# Editing a minibinder against an HTH LysR-type protein

The target is an HTH lysR-type domain-containing protein from Streptomycetaceae.

Target sequence: MDVHGRVVRAFVVLAEELHFSRAARILFVSQPTLSKQMKALERTLGVPLFVRDHAGVRLAPSGEAFLPHARQILLAWEGARQAVEGCAREPDEGA

Starting binder: SDDDDQEFLWRLYLMYLLVRRLAKIRPSPRTERLRRLARAVVLAAAEAPEENGRLSEEDRERYRREAREILRELAELVGAEEVRRAIRDLLSSA

Backbone model:
């Protein structure tokens, strides 16, 4: 199963919000989709990233270790996307 | 499509993370106000009523405008160089 930028994005939002339904709304995905994405990421990495219990959602130690790297991956991806988009359009700010 | 709405909300969230970082680095009543405003924009957009499973064009433009105003005021408060430095710091955060 491939991990792509949207799954890493979902991890970052959930790690910042620590609330499944709120993170899902911010990501504009269903809560079951978010849960599936997190399970897929955990399988890929071979470690749990979150702990869920009656008190709520928390980052596991592996999740805390992953978070700064997840941020780096996302920002590098955005930088790469912008560099490619600069080649395809005017150098002025779009949108 | 859902992809357009996901990208729109993600860009708002990146704006919020940036403002939050700068408010932490440069704490002041004005940067704290911008942090609260940025957070409110994100949550309002995430909770906005949907039309046919999409965010309305009017809501998207309104939240885009609010985000631009927040970033403009942030740049006035801390300077464009500080905003660029914060983006670099976010990139290299460990």
């Amino acid at each position: 199963m491939d991990v792509h930028g949207r799954v890493v994005r979902a991890f970052v939002v959930l790690a910042e919000e620590l609330h499944f339904s709120r993170a899902a709304r911010i990501l504009f995905v269903s809560q079951p989709t978010l849960s599936k994405q997190m399970k897929a990421l955990e399988r890929t990495l071979g470690v749990p990233l979150f702990v869920r219990d009656h008190a709520g959602v928390r980052l596991a130690p592996s999740g805390e270790a992953f978070l700064p790297h997840a941020r780096q991956i996302l920002l590098a991806w955005e930088g790469a996307r912008q560099a490619v988009e600069g080649c395809a359009r005017e150098p002025d700010e779009g949108a | 499509s859902d992809d357009d709405d996901q990208e729109f909300l993600w860009r708002l969230y990146l704006m919020y993370l940036l403002v939050r970082r700068l408010a932490k680095i440069r704490p002041s009543p004005r940067t704290e106000r911008l942090r609260r405003l940025a957070r409110a924009v994100v949550l309002a957009a995430a909770e906005a009523p949907e039309e046919n499973g999409r965010l309305s064009e009017e809501d998207r433009e309104r939240y885009r405008r609010e985000a631009r105003e927040i970033l403009r005021e942030l740049a006035e408060l801390v300077g464009a160089e500080e905003v660029r430095r914060a983006i670099r710091d976010l990139l290299s955060s460990a």

All structures and outcomes here are computed predictions, and none has been confirmed by experiment.

## Q6I/W10Q/A46Y

True or false: Q6I/W10Q/A46Y boosts affinity over the starting design, our first reference.

False; predicted affinity falls sharply. In the reference, binder Q6 hydrogen-bonds to target R6 and the backbone of F28, while binder W10 lies against target R9, V13 and L74. Isoleucine cannot make those bonds, glutamine lacks the broad ring, and tyrosine may crowd target R25 and I26. The variant has no reliable pose, so these explanations are inferences.

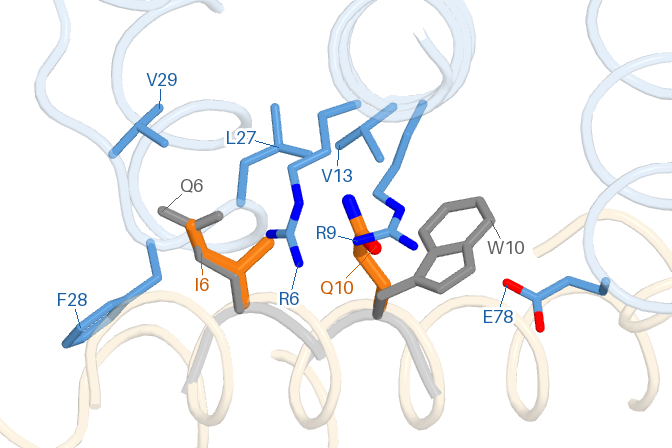
Q6I and W10Q overlaid on the earlier pose, with old side chains gray, new ones orange and target residues, including R6, R9, V13 and F28, blue. These views use one predicted model apiece and draw its polar contacts as dashes; the text goes by what most predictions agree on, which may be fewer bonds.

## Y13K/R39I/L43F

Would Y13K/R39I/L43F outcompete the reference?

No, it is predicted to lose badly, and it finds no dependable placement. Binder Y13 normally covers target V13, E16 and I26 and hydrogen-bonds to E17, which also pairs with binder R39. Losing the ring and the salt bridge together probably undermines this patch, though phenylalanine beside target R22 may contribute.

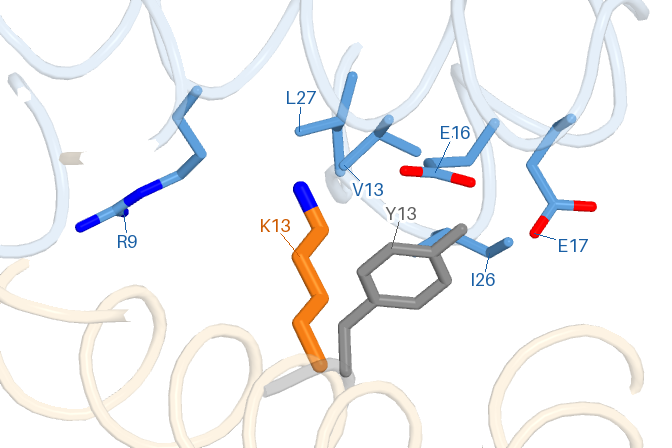
Y13K overlaid on the earlier pose, near target V13, E16, E17 and I26.

## D2S/E47R/L91A

What does D2S/E47R/L91A do to affinity?

It leaves predicted affinity about level, so the reference stays. Binder E47 gives up its salt bridge to target R25, but binder E50 takes over, which may compensate. In the binder, A91 still reaches target L75, and S2 only grazes target F28, as aspartate did.

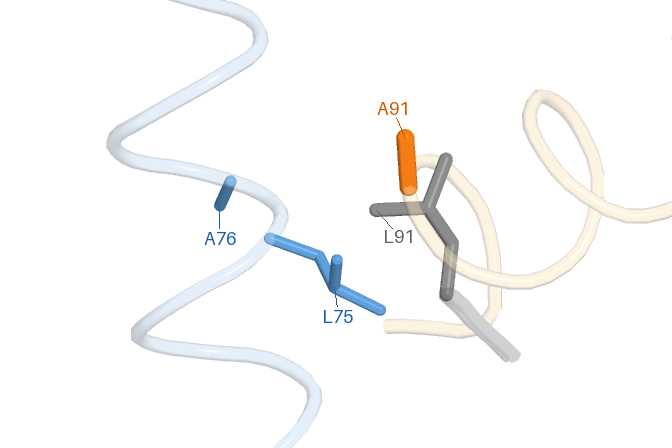
L91A beside target L75 and A76.

## D5R/E7D/R39A

How does D5R/E7D/R39A fare against the reference?

It fares far worse in the prediction. Binder D7 keeps the salt bridges to target R6 and R9, and binder R5 still rests on target F28. The clearest loss is binder R39's bridge to target E17, although added positive charge near the target's arginines could also hurt.

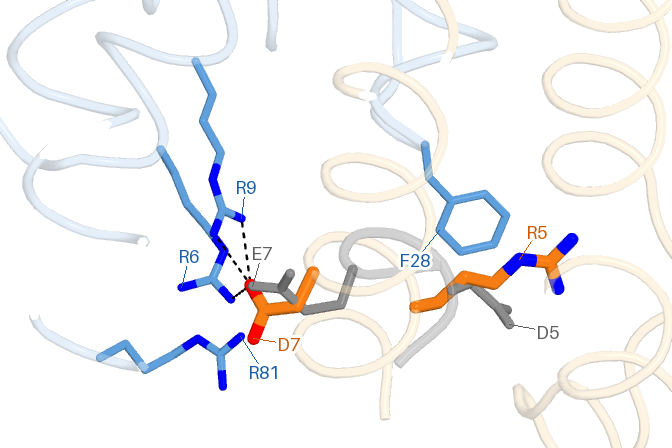
E7D and D5R with target R6, R9, F28 and R81.

## Q6M/E7Y/Y13F

Does Q6M/E7Y/Y13F improve binding?

No, it is a large predicted regression, with no trustworthy pose. Each edit removes polar chemistry from the binder's first helix: the amide that bonds to target R6 and F28, the charge that pairs with target R6 and R9, and the hydroxyl that reaches target E17. Hydrophobic bulk seems a poor substitute.

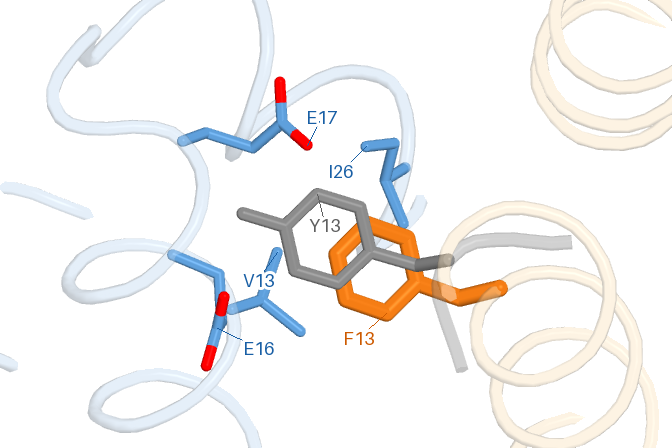
Y13F among target V13, E16, E17 and I26.

## D2V/R60I/S93T

True or false: D2V/R60I/S93T boosts affinity.

True; predicted affinity rises, and this variant becomes the reference. Binder V2 settles against target F28, which aspartate hardly reached, and binder L55 joins it. Near the binder's other end, T93 gains a hydrogen bond to target Q72, while position 60 stays off the interface. Nonpolar cover suits an aromatic ring, but no single edit can claim the gain.

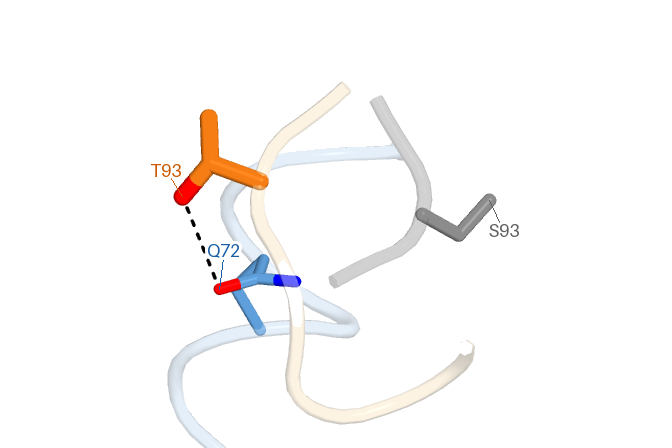
S93T beside target Q72, with the old binder overlaid on the new pose.

## D5G/E50D/S92G

Would D5G/E50D/S92G outcompete the reference?

No, it is expected to lose by a wide margin. Binder D5 and E50 both lean on target F28, and their shorter replacements lose touch with it, as does binder L55. Binder P49 moves in, apparently without making up the difference. Glycine may also loosen the binder's first helix, while position 92 remains marginal to target Q72.

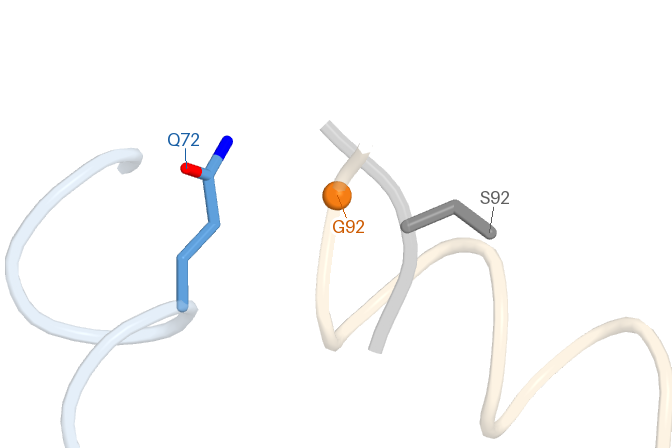
S92G near target Q72.

## Y13W/E50G/L91W

What does Y13W/E50G/L91W do to affinity?

It greatly reduces predicted affinity. Binder W13 keeps a hydrogen bond to target E17 and reaches V12, but the pose shifts. Binder G50 leaves target F28, and binder W91 loses leucine's contacts with target Q72 and L75. The larger rings may be hard to seat, and glycine may weaken the second helix.

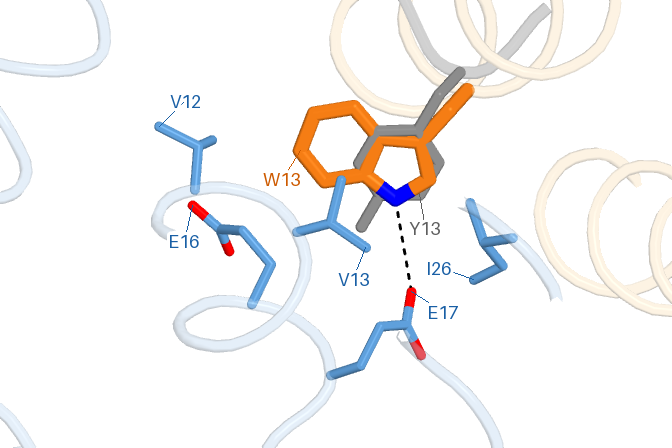
Y13W with target V12, V13, E16, E17 and I26.

## E7K/V42A/A46I

How does E7K/V42A/A46I compare with the reference?

Its predicted binding is much worse. Reversing the charge at binder position 7 removes the salt bridge to target R9, and binder A42 no longer reaches target I26. Binder I46 still contacts target R25 and I26, but the pose moves, and binder V2, D5 and Q6 lose contacts with target F28. Charge repulsion and redistributed bulk are both plausible causes.

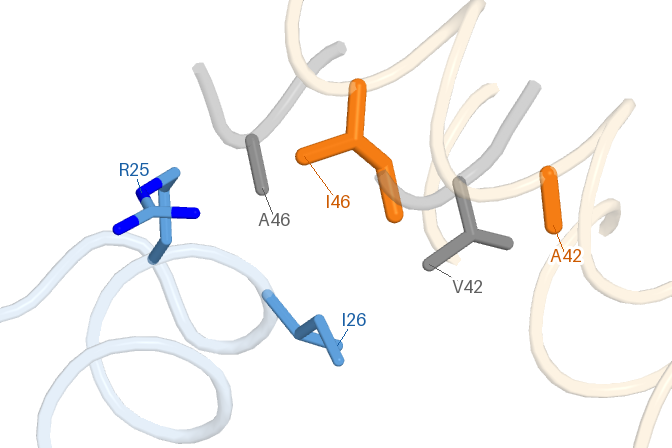
A46I and V42A beside target R25 and I26.

## L9T/L91M/S92M

Is L9T/L91M/S92M an improvement?

No, predicted binding declines. Binder T9 stays on target F28 and adds a hydrogen bond to the backbone of target I26, yet binder V2, Q6 and E50 stop packing against F28. Neither methionine holds a steady contact with the target. The new bond seems insufficient to offset the lost packing.

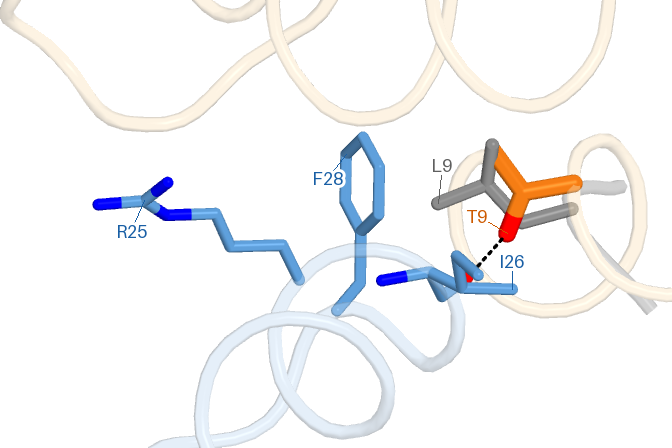
L9T with target R25, I26 and F28.

## R39L/A46Q/E50I

True or false: R39L/A46Q/E50I boosts affinity.

False; predicted affinity drops steeply, and the pose becomes uncertain. Leucine cannot replace binder R39's salt bridge to target E17. Glutamine may be too large where binder A46 meets target R25 and I26, and isoleucine changes the shape offered to target F28.

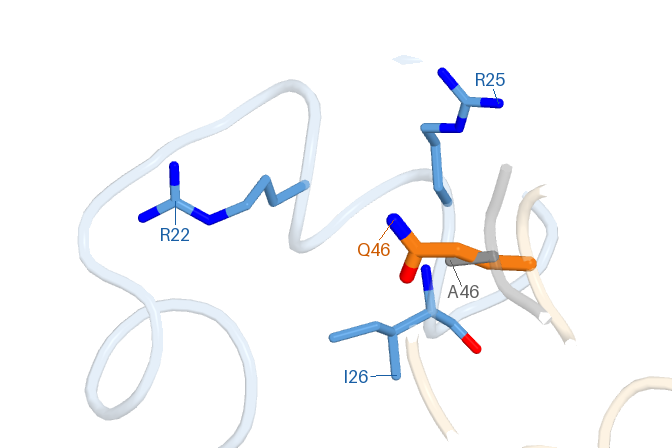
A46Q near target R22, R25 and I26.

## Q6W/A46W/R54Y

Would Q6W/A46W/R54Y outcompete the reference?

No, it is predicted to fall far behind, without a credible pose. Tryptophan displaces the binder Q6 amide that bonds to the backbone of target F28, and probably overfills the space beside target R25 and I26 at binder position 46. Binder R54 only skims F28 in the reference, so its replacement is harder to judge.

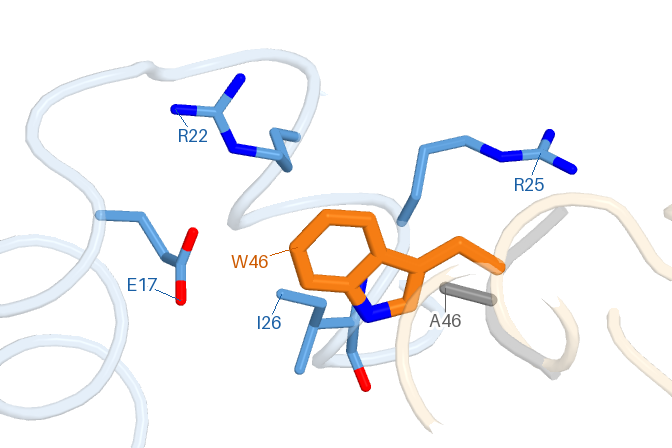
A46W overlaid on the earlier pose, near target E17, R22, R25 and I26.

## W10A/L17Y/E47W

What happens to affinity with W10A/L17Y/E47W?

Predicted affinity falls a long way, and no convincing pose emerges. Alanine removes the binder ring that spans target R9, V13 and L74, probably leaving a gap. New rings replace binder L17 against target E16 and binder E47 opposite target R25, and apparently cannot compensate.

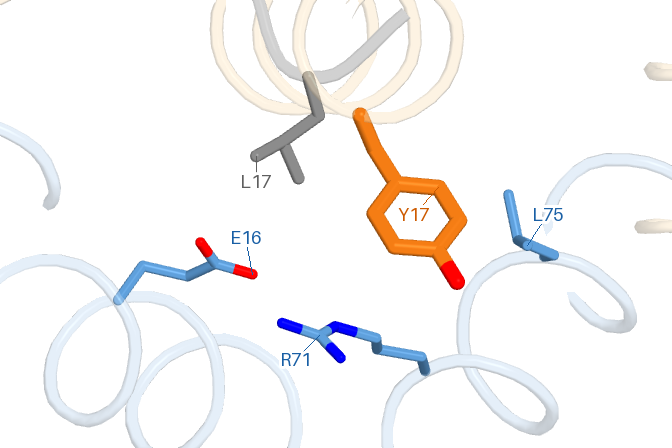
L17Y with target E16, R71 and L75.

## L9M/Y13F/R39K

How does L9M/Y13F/R39K fare against the reference?

It fares worse in the prediction, despite conservative chemistry. Binder K39 preserves the salt bridge to target E17, and binder F13 still covers target V13, E16 and I26 but cannot hydrogen-bond to E17. Binder M9 trades target F28 for I26. The missing hydroxyl and the lost F28 contact are both suspects.

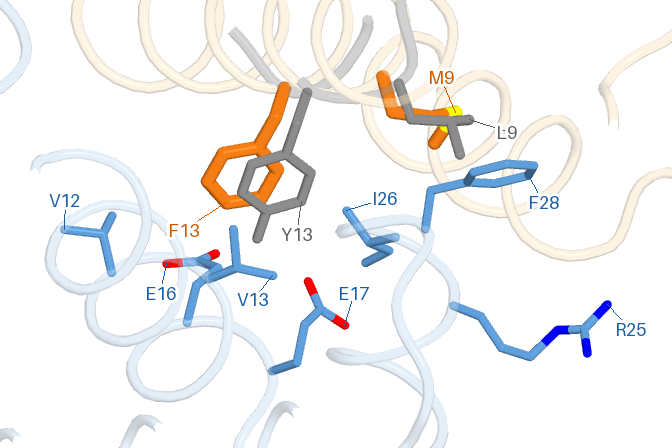
Y13F and L9M with target V13, E16, E17, I26 and F28.

## E7N/E47K/L91Q

Does E7N/E47K/L91Q improve binding?

No, it is a predicted step backward. Binder N7 offers target R9 a neutral hydrogen bond in place of a salt bridge, probably a weaker attraction. Binder E50 again takes over target R25 from position 47, leaving target F28. Binder Q91 keeps contact with target L75 but loses the backbone bond to Q72.

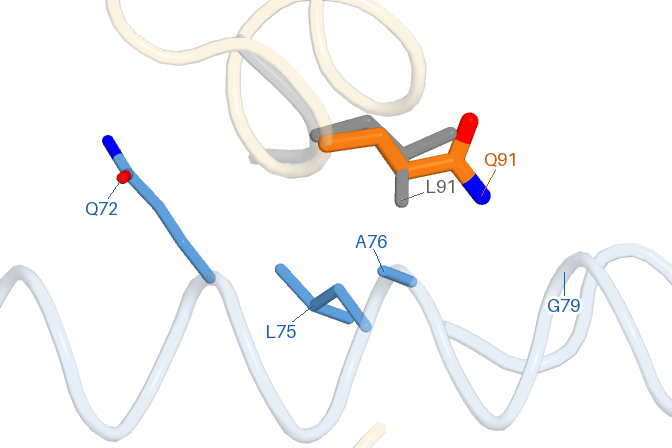
L91Q near target Q72, L75, A76 and G79.

## E7D/P49A/L91G

True or false: E7D/P49A/L91G boosts affinity.

True; predicted affinity goes up, making this the new reference. In a shifted pose, binder D7 bridges to target R6 as well as R9, and binder A49 meets target F28. Binder G91 only brushes the target, and binder E47 loses its bridge to target R25. Replacing proline may ease the second helix. E7D also appeared in the much poorer D5R/E7D/R39A, so the gain belongs to the combination.

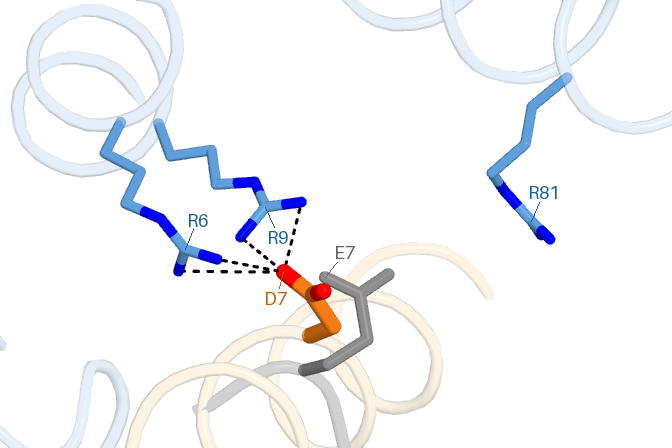
E7D with target R6, R9 and R81.

## R20K/R21Q/E47D

Would R20K/R21Q/E47D outcompete the reference?

Plausibly not; their predicted binding is evenly matched, and the reference stays. Binder K20 keeps the salt bridge to target E16 and avoids arginine's close approach to target R71. Binder position 21 has no steady target contact, and position 47 remains peripheral to target R25.

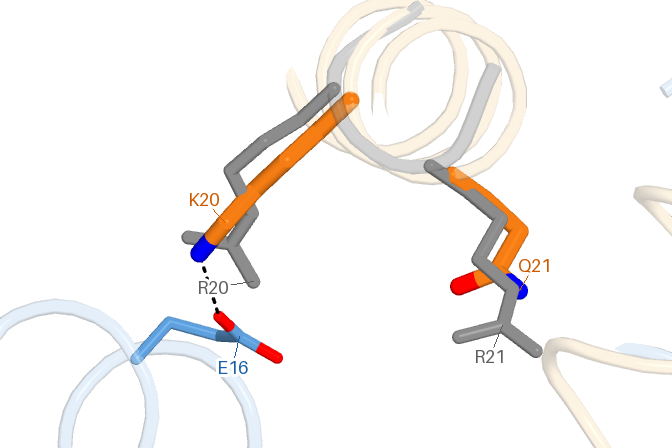
R20K and R21Q with target E16.

## What this target wants from a binder

The best design carries D2V/R60I/S93T and E7D/P49A/L91G. Its interface is confidently modelled, and it is predicted to bind better than the start.

Final binder: SVDDDQDFLWRLYLMYLLVRRLAKIRPSPRTERLRRLARAVVLAAAEAAEENGRLSEEDIERYRREAREILRELAELVGAEEVRRAIRDLGSTA

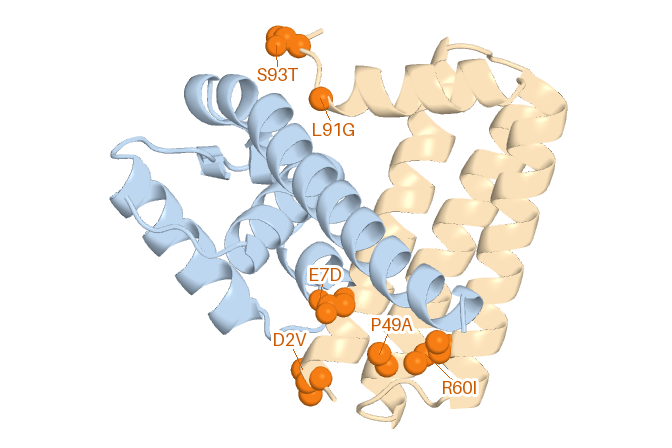
The final complex, with the target pale blue, the binder pale orange and side chains that differ from the start as orange spheres.

The predictions favor an interface carried by the binder's first two helices, although edits always come in groups, so preferences at single positions are inferred. At its center, binder W10 spreads over target R9, V12, V13 and L74, and binder Y13 combines ring packing with a hydrogen bond to target E17. Target F28 is best surrounded, here by binder V2, D5, Q6, L9 and A49, with the Q6 amide also bonding to its backbone. Binder V42 and L43 give target I26 aliphatic cover, while a small A46 sits against target R25.

Around this packing, the predictions favor complementary charges: an acid at binder position 7 for target R6 and R9, another at 50 for target R25, and basic side chains at 20 and 39 for target E16 and E17. Binder positions 21, 47 and 60 appear more forgiving, and 91 can be small.

The predictions advise against replacing binder Q6, W10 or Y13, enlarging A46, removing the charge at 7 or 39, or stripping away the packing around target F28.